A binder to this site on the sulfurtransferase TusA has to cover a mostly helical surface where greasy and polar groups sit side by side. Methionine, valine, leucine and aromatic rings offer something to pack against, but histidines, an aspartate and basic side chains lie among them, and burying those without a partner is costly. The binder here is a nanobody. Its structures and binding effects are all computed, not measured.

Target: MSEAAKVPSVQLNTRGLRCPEPVMMLHQAIRKAKAGDIVEVLATDPSTSWDIPKFCMHLGHELLLKEESLDENSNTEYRYLVQKG

Starting nanobody: QVKLQESGGGLVQPGESLTLSCAVSVRISDSDYLGWYRQAPGKQREMVASIFGVGLTAYLDSVKGRFTVSRDNTKNTVKLQMNSLKPEDTAIYYCNAYRLGRRDDPDYWGQGTQVTVSS

A model of the two together, with the target as the first chain:
Amino acid sequence: MSEAAKVPSVQLNTRGLRCPEPVMMLHQAIRKAKAGDIVEVLATDPSTSWDIPKFCMHLGHELLLKEESLDENSNTEYRYLVQKG
Amino acid sequence: QVKLQESGGGLVQPGESLTLSCAVSVRISDSDYLGWYRQAPGKQREMVASIFGVGLTAYLDSVKGRFTVSRDNTKNTVKLQMNSLKPEDTAIYYCNAYRLGRRDDPDYWGQGTQVTVSS
Repeated sequence: MSEAAKVPSVQLNTRGLRCPEPVMMLHQAIRKAKAGDIVEVLATDPSTSWDIPKFCMHLGHELLLKEESLDENSNTEYRYLVQKG
Repeated sequence: QVKLQESGGGLVQPGESLTLSCAVSVRISDSDYLGWYRQAPGKQREMVASIFGVGLTAYLDSVKGRFTVSRDNTKNTVKLQMNSLKPEDTAIYYCNAYRLGRRDDPDYWGQGTQVTVSS
């Protein structure tokens, strides 16, 4: 294991929200954060799975984790860790 | 499909100001990121300023306080006000747009406008 575990300083619960709201909340949190801070995003909108990577690429942030899972009703949930560049 | 056209570049002295403008061929929505990148000779293209919605912005650290990005949805334009210009700001400036919520939508780029700050 070559890297230390990454611990988020902020968690954003965007479950049930739709484009563009999850990315808007991520941008606001990143704007308040310091370089190196990690923002965790929890989402249910599948558009986050292409919008958040695009946000990170354009604004110079690192996507440390992009994770899909199922909730108790077999609905897809998404988890992202975004490190401010 | 989306076309971007920059204007407002030129040659200036250090400390002077320029305003770049970018005309967007489609109606700008609150789900669109619009912004400015620049590329100097021998360097990678870098994000200079970005605006989401009507006021959520991001800036390259070296231009904070000097550059201001804004958008005018009525005129379908995005602008970059560049104050206190320095020789290191010399670059080709590109307008950029990307739209959220569209799985396979490409990034859109203008042709670029040259900004030269003499030493």

Numbering runs sequentially along each chain and follows no antibody scheme. Edits are always to the nanobody, and each variant is compared with the template, the best design up to that point.

The first variant is N96S+Y98D, in CDR3. Asn96 only grazes the target's His58, while Tyr98 lies against its Lys54 and His58. The pair is predicted to be severely damaging, and the model cannot place the nanobody with confidence. A carboxylate near a lysine looks attractive, but aspartate probably cannot replace the packing surface of a ring.

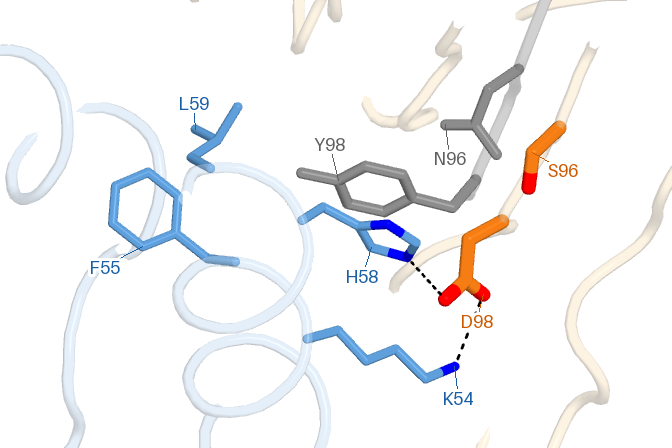
N96S+Y98D beside target Lys54 and His58, with old side chains gray, new ones orange and target residues blue. Dashes in these pictures mark polar contacts in a single prediction; only those that persist from model to model count as bonds in the text.

S31L+Y33L alters CDR1, where Ser31 rests on the target's Pro20, and Tyr33 packs against its Val23, His27 and Phe55 and hydrogen-bonds to His27. Computed binding goes down. Leu31 finds no lasting partner, Leu33 reaches only target Leu59, and the nanobody's Phe52 shifts from Pro20 toward Val23 and His27. The shorter leucine may leave the tyrosine's space poorly filled, though either edit could be responsible.

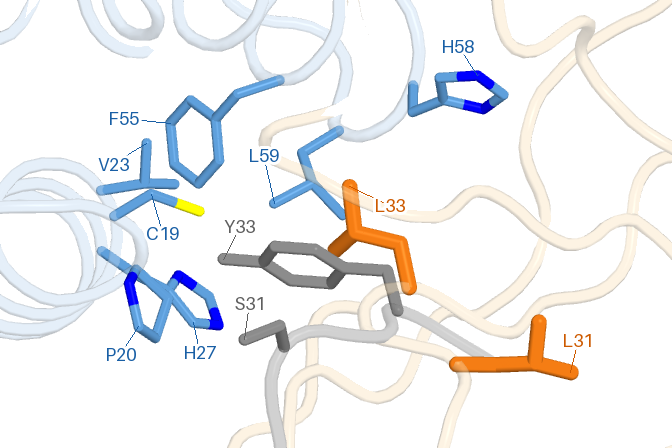
S31L+Y33L with target Pro20, Val23, His27, Phe55 and Leu59.

In L56N+G101W+R102W, CDR2 loses a leucine that packs on target Met24, His27 and Gln28. In CDR3, Gly101 makes a backbone hydrogen bond to target Asp51, and Arg102 brushes Trp50 and Asp51. The variant scores far below the template, with no reliable pose. Two indoles may crowd a close backbone approach, and asparagine gives up leucine's hydrophobic surface.

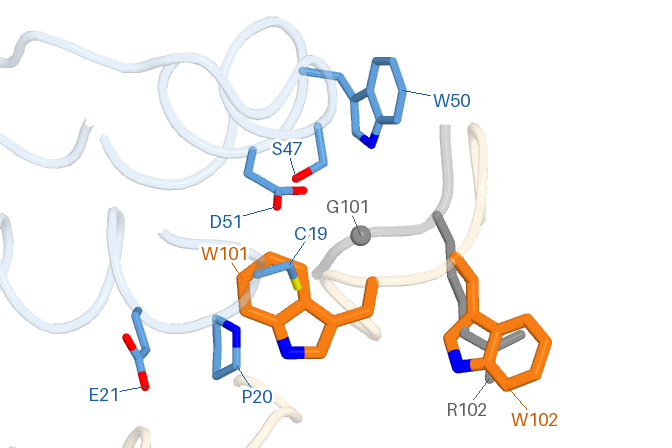
G101W and R102W laid onto the template's pose, near target Trp50 and Asp51.

Next comes S31Y+R103Y+D107T. Besides the Ser31 contact with target Pro20, this involves Arg103, which lies on target Trp50, and Asp107, which forms a salt bridge to target Lys54 and a hydrogen bond to His58. These edits are predicted to destabilize the complex greatly. No dependable arrangement emerges, and the lost charge pair is one plausible cause among several.

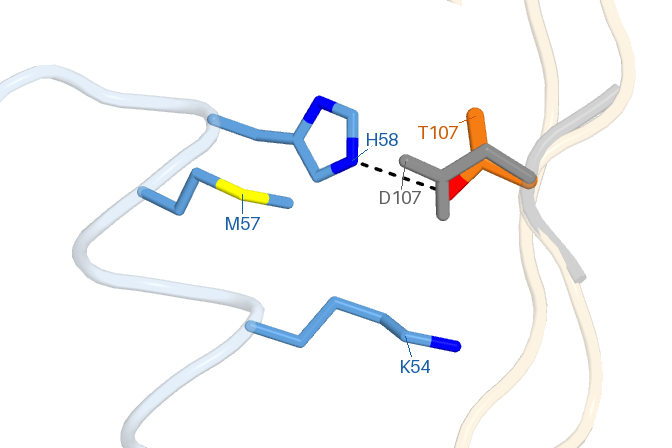
D107T near target Lys54 and His58.

Y98G+L100I+D107N changes both CDR3 residues that face target Lys54 and His58, along with Leu100, which sits on target Val23 and Asp51. Computed binding falls steeply, and the pose becomes uncertain. Glycine removes the packing side chain and asparagine the charge, which probably outweighs the reshaping at 100.

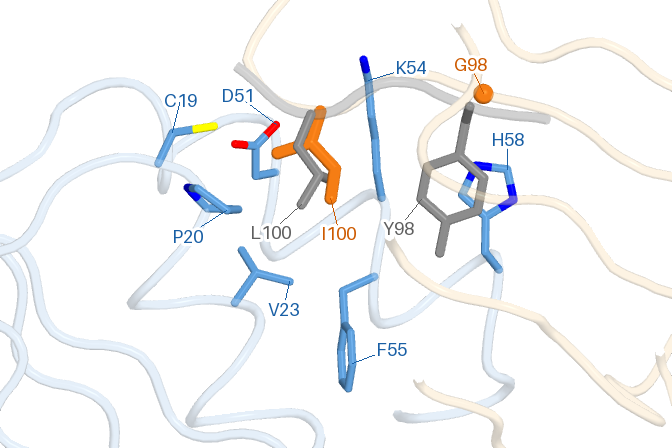
Y98G and L100I among target Val23, Asp51, Lys54 and His58.

S31N+D107I again replaces the serine on target Pro20 and the aspartate that engages target Lys54 and His58. This variant scores below the template and lacks a trustworthy pose. Isoleucine's side chain can make neither of the aspartate's polar interactions, although Asn31 may share the blame.

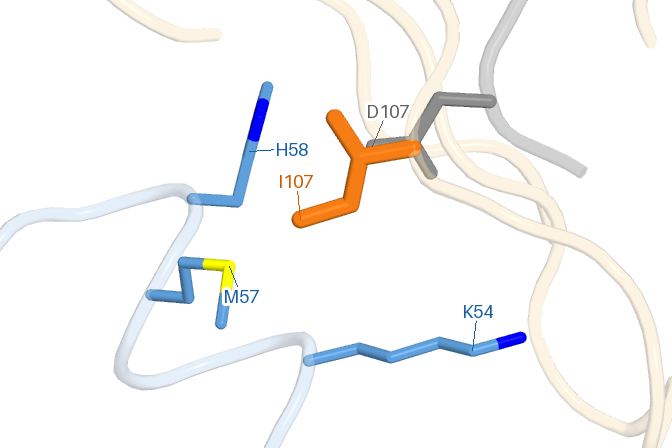
D107I near target Lys54 and His58.

L56Y+D107K puts a ring where Leu56 meets target Met24, His27 and Gln28, and reverses the charge opposite target Lys54. The combination is predicted to diminish binding sharply. The model settles on no clear complex, so the reason is a guess: Lys107 could repel Lys54, and tyrosine may not fit leucine's place.

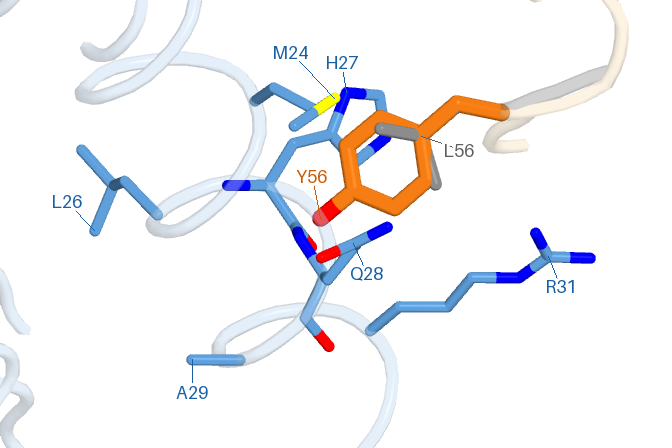
L56Y laid onto the template's pose, beside target Met24, His27 and Gln28.

In F52I+Y98T+P106W, the outgoing residues are Phe52, which covers target Pro20 and Met24, Tyr98 on target Lys54 and His58, and Pro106, which just skims Lys54. The result is predicted to be strongly damaging, with no well-defined pose. Two aromatics become beta-branched residues that may reach too little of the target, while tryptophan could distort CDR3.

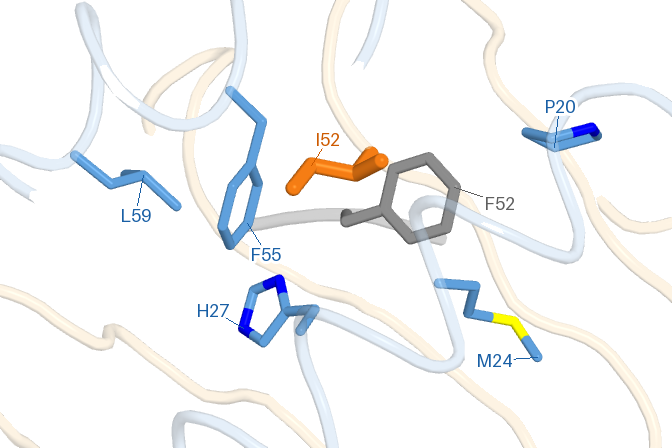
F52I with target Pro20, Met24 and His27.

F52L+A58V+Y98L replaces the same two aromatics, and also Ala58 in CDR2, which touches target Leu59. This set is predicted to stabilize the complex, and it becomes the template. Leu52 keeps the contact with Met24, Val58 packs on target His27, and Leu98 still lies against Lys54 and His58. The backbones of nanobody Arg99 and Arg102 now hydrogen-bond to Lys54 in place of Asp105. The framework gives a little up, as Met47 leaves Leu59 and Tyr37 loses its bond to the His58 side chain. Position 98 seems to need hydrophobic reach more than a ring, but no single edit can take the credit.

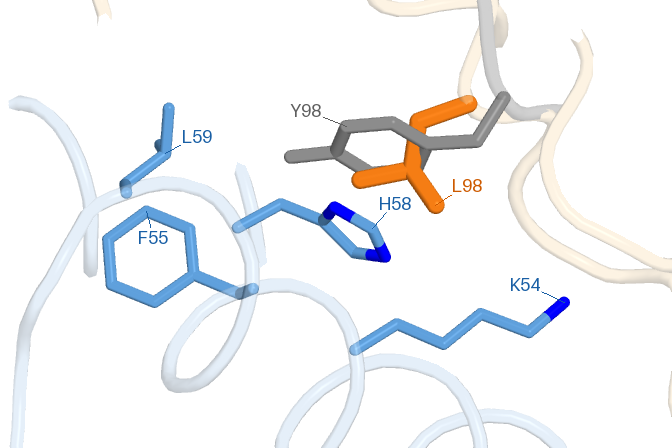
Y98L beside target Lys54 and His58.

S50R+L52W+L98P changes Ser50, a CDR2 residue at the fringe of target Leu59, and the two new leucines, on target Met24 and on Lys54 and His58. Computed binding drops a long way, and no convincing pose remains. Proline removes a backbone NH and may disturb the strand entering CDR3, while arginine and tryptophan add considerable bulk.

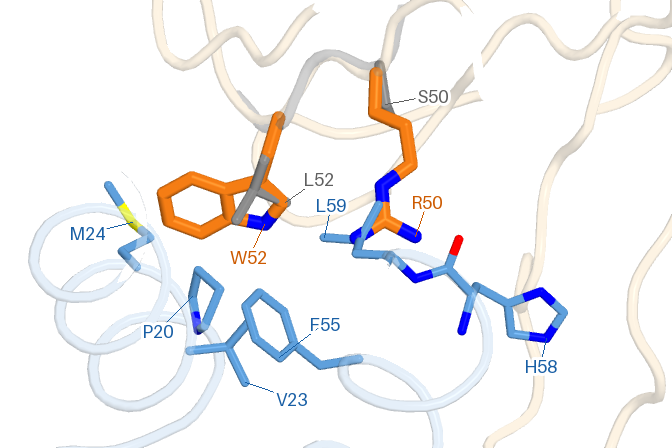
S50R and L52W laid onto the template's pose, near target Met24, Phe55 and Leu59.

G55D+P106A edits a CDR2 glycine and a CDR3 proline, neither of which is steadily in contact with the target in this template. The pair is predicted to be advantageous and is carried forward. Asp55 only grazes target Arg31, and Ala106 only grazes Lys54. The CDR3 backbone, however, finds new hydrogen bonds, from Gly101 and Arg102 to target Trp50 and from Arg103 to Lys54, while Arg99 lets go. Removing the proline may let the loop settle, and Asp55 may gain from the nearby positive charge, but the direct contacts explain little.

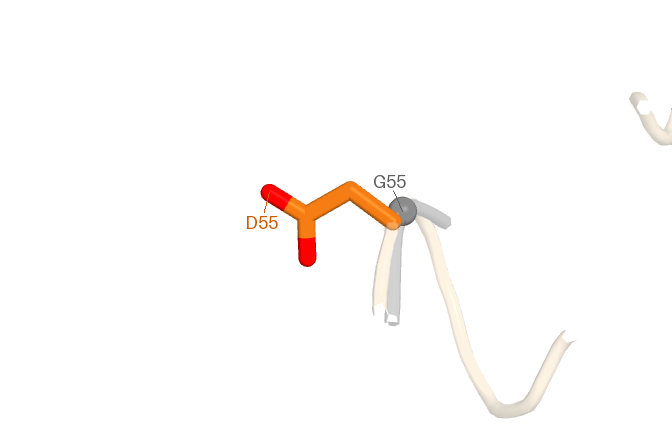
G55D, with no target residue close enough to be drawn.

L56F+L100Y puts aromatics in place of the leucine on target Met24, His27 and Gln28 and the leucine on target Val23 and Asp51. It scores well below the template, and the nanobody's placement is unresolved. At least one of these sites probably lacks room for a flat, rigid ring.

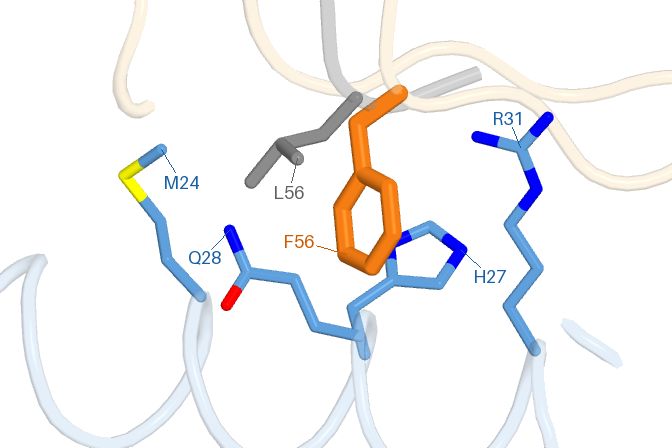
L56F beside target Met24, His27 and Gln28.

S50R+L56A enlarges the serine bordering target Leu59 and trims the leucine spanning target Met24, His27 and Gln28. The edits are predicted to diminish binding. Arg50 does pack on Leu59, but Ala56 retains only His27, and nanobody Thr57 and Val58 both lose their hold on that histidine. Leu52 gains target Val23 as Tyr33 loses it. The new contacts apparently fail to repay a looser fit along this helix.

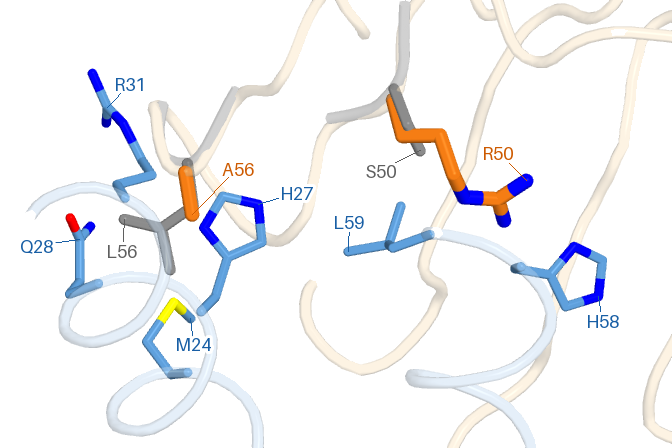
S50R+L56A with target Met24, His27, Gln28 and Leu59.

D30K+Y33M returns to CDR1. Asp30 lightly touches target Pro20 and Met24, while Tyr33 now packs on target Val23, His27, Phe55 and Leu59 and hydrogen-bonds to His27. Computed binding goes up, making this the new template. Met33 packs on Phe55 and Leu59, and nanobody Leu52 picks up His27, although Thr57 loses its backbone bond to that residue. Lys30 skims Pro20 and Glu21, where a positive charge should be more welcome than a negative one. Flexible methionine may reach Phe55 where leucine did not, but the two substitutions had different companion edits.

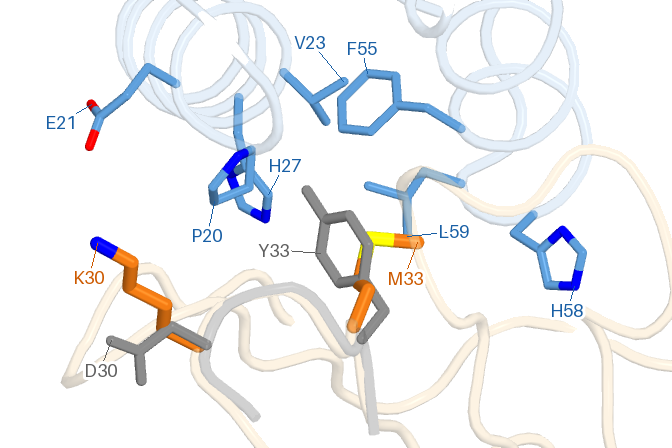
D30K+Y33M among target Pro20, Glu21, His27, Phe55 and Leu59.

L56H+D107S replaces the leucine on target Met24, His27 and Gln28 and the aspartate, whose remaining interaction is a hydrogen bond to target His58. The pair is predicted to be heavily damaging and yields no secure pose. Serine may be too short to reach His58, and histidine is a polar substitute for a packing leucine.

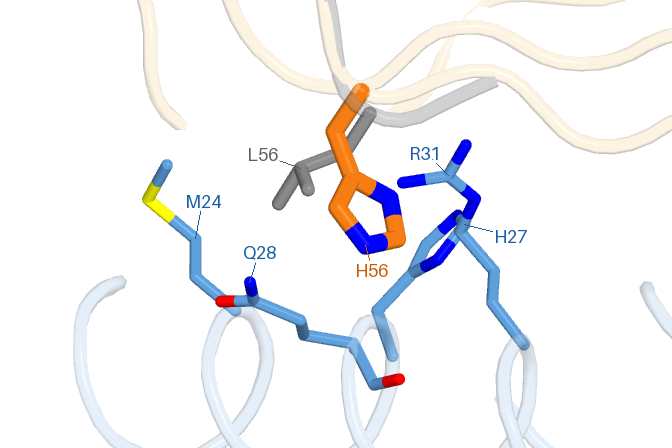
L56H laid onto the template's pose, beside target Met24, His27 and Gln28.

D55F+L56Y places aromatics side by side in CDR2, where Asp55 brushes target Arg31 and Leu56 spans Met24, His27 and Gln28. The variant is predicted to destabilize the complex markedly. Phe55 of the nanobody makes no persistent contact, and Tyr56 keeps only Met24. Nanobody Ser31 leaves target Pro20, Met33 leaves Leu59, and Tyr37 loses its bond to the His58 backbone. Tyr37 gains the His58 side chain and Leu59, and Ser50 bonds to His27, which suggests that the nanobody has shifted into a poorer fit.

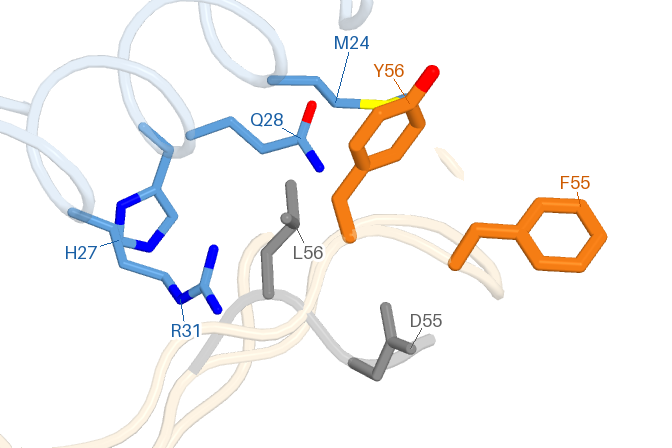
D55F+L56Y with target Met24, His27, Gln28 and Arg31.

The best design overall carries D30K+Y33M+F52L+G55D+A58V+Y98L+P106A. It scores far above the starting nanobody, and its interface is modelled with confidence.

Final nanobody: QVKLQESGGGLVQPGESLTLSCAVSVRISKSDMLGWYRQAPGKQREMVASILGVDLTVYLDSVKGRFTVSRDNTKNTVKLQMNSLKPEDTAIYYCNALRLGRRDDADYWGQGTQVTVSS

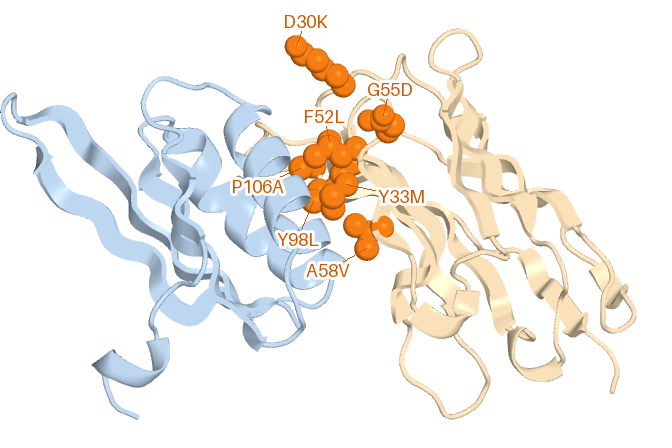
The whole final complex, with the target pale blue, the nanobody pale orange and side chains that differ from the start as orange spheres.

For this target, the predictions favor medium-sized hydrophobic side chains framed by hydrogen bonds. Nanobody Leu52, Leu56 and Val58 cover the helix bearing target Met24, His27, Gln28 and Arg31, with the Thr57 backbone bonded to Arg31. Met33 meets target Phe55 and Leu59, Leu98 lies on Lys54 and His58, and Leu100 on Val23 and Asp51, while the small Ser31 rests on Pro20. On the polar side, the nanobody's backbone from Gly101 to Arg103 bonds to target Trp50, Asp51 and Lys54, with Arg103 also packing on Trp50. Asp107 and framework Tyr37 hold target His58.

The predictions disfavor replacing Leu56, whether with something smaller, more polar or aromatic, and likewise replacing Asp107 or enlarging Ser31. They also disfavor glycine, proline or a short polar residue at 98, arginine at 50, and new rings from 100 to 103. Because every edit came with others, these are patterns across variants, with the most repeated support for keeping leucine at 56 and aspartate at 107.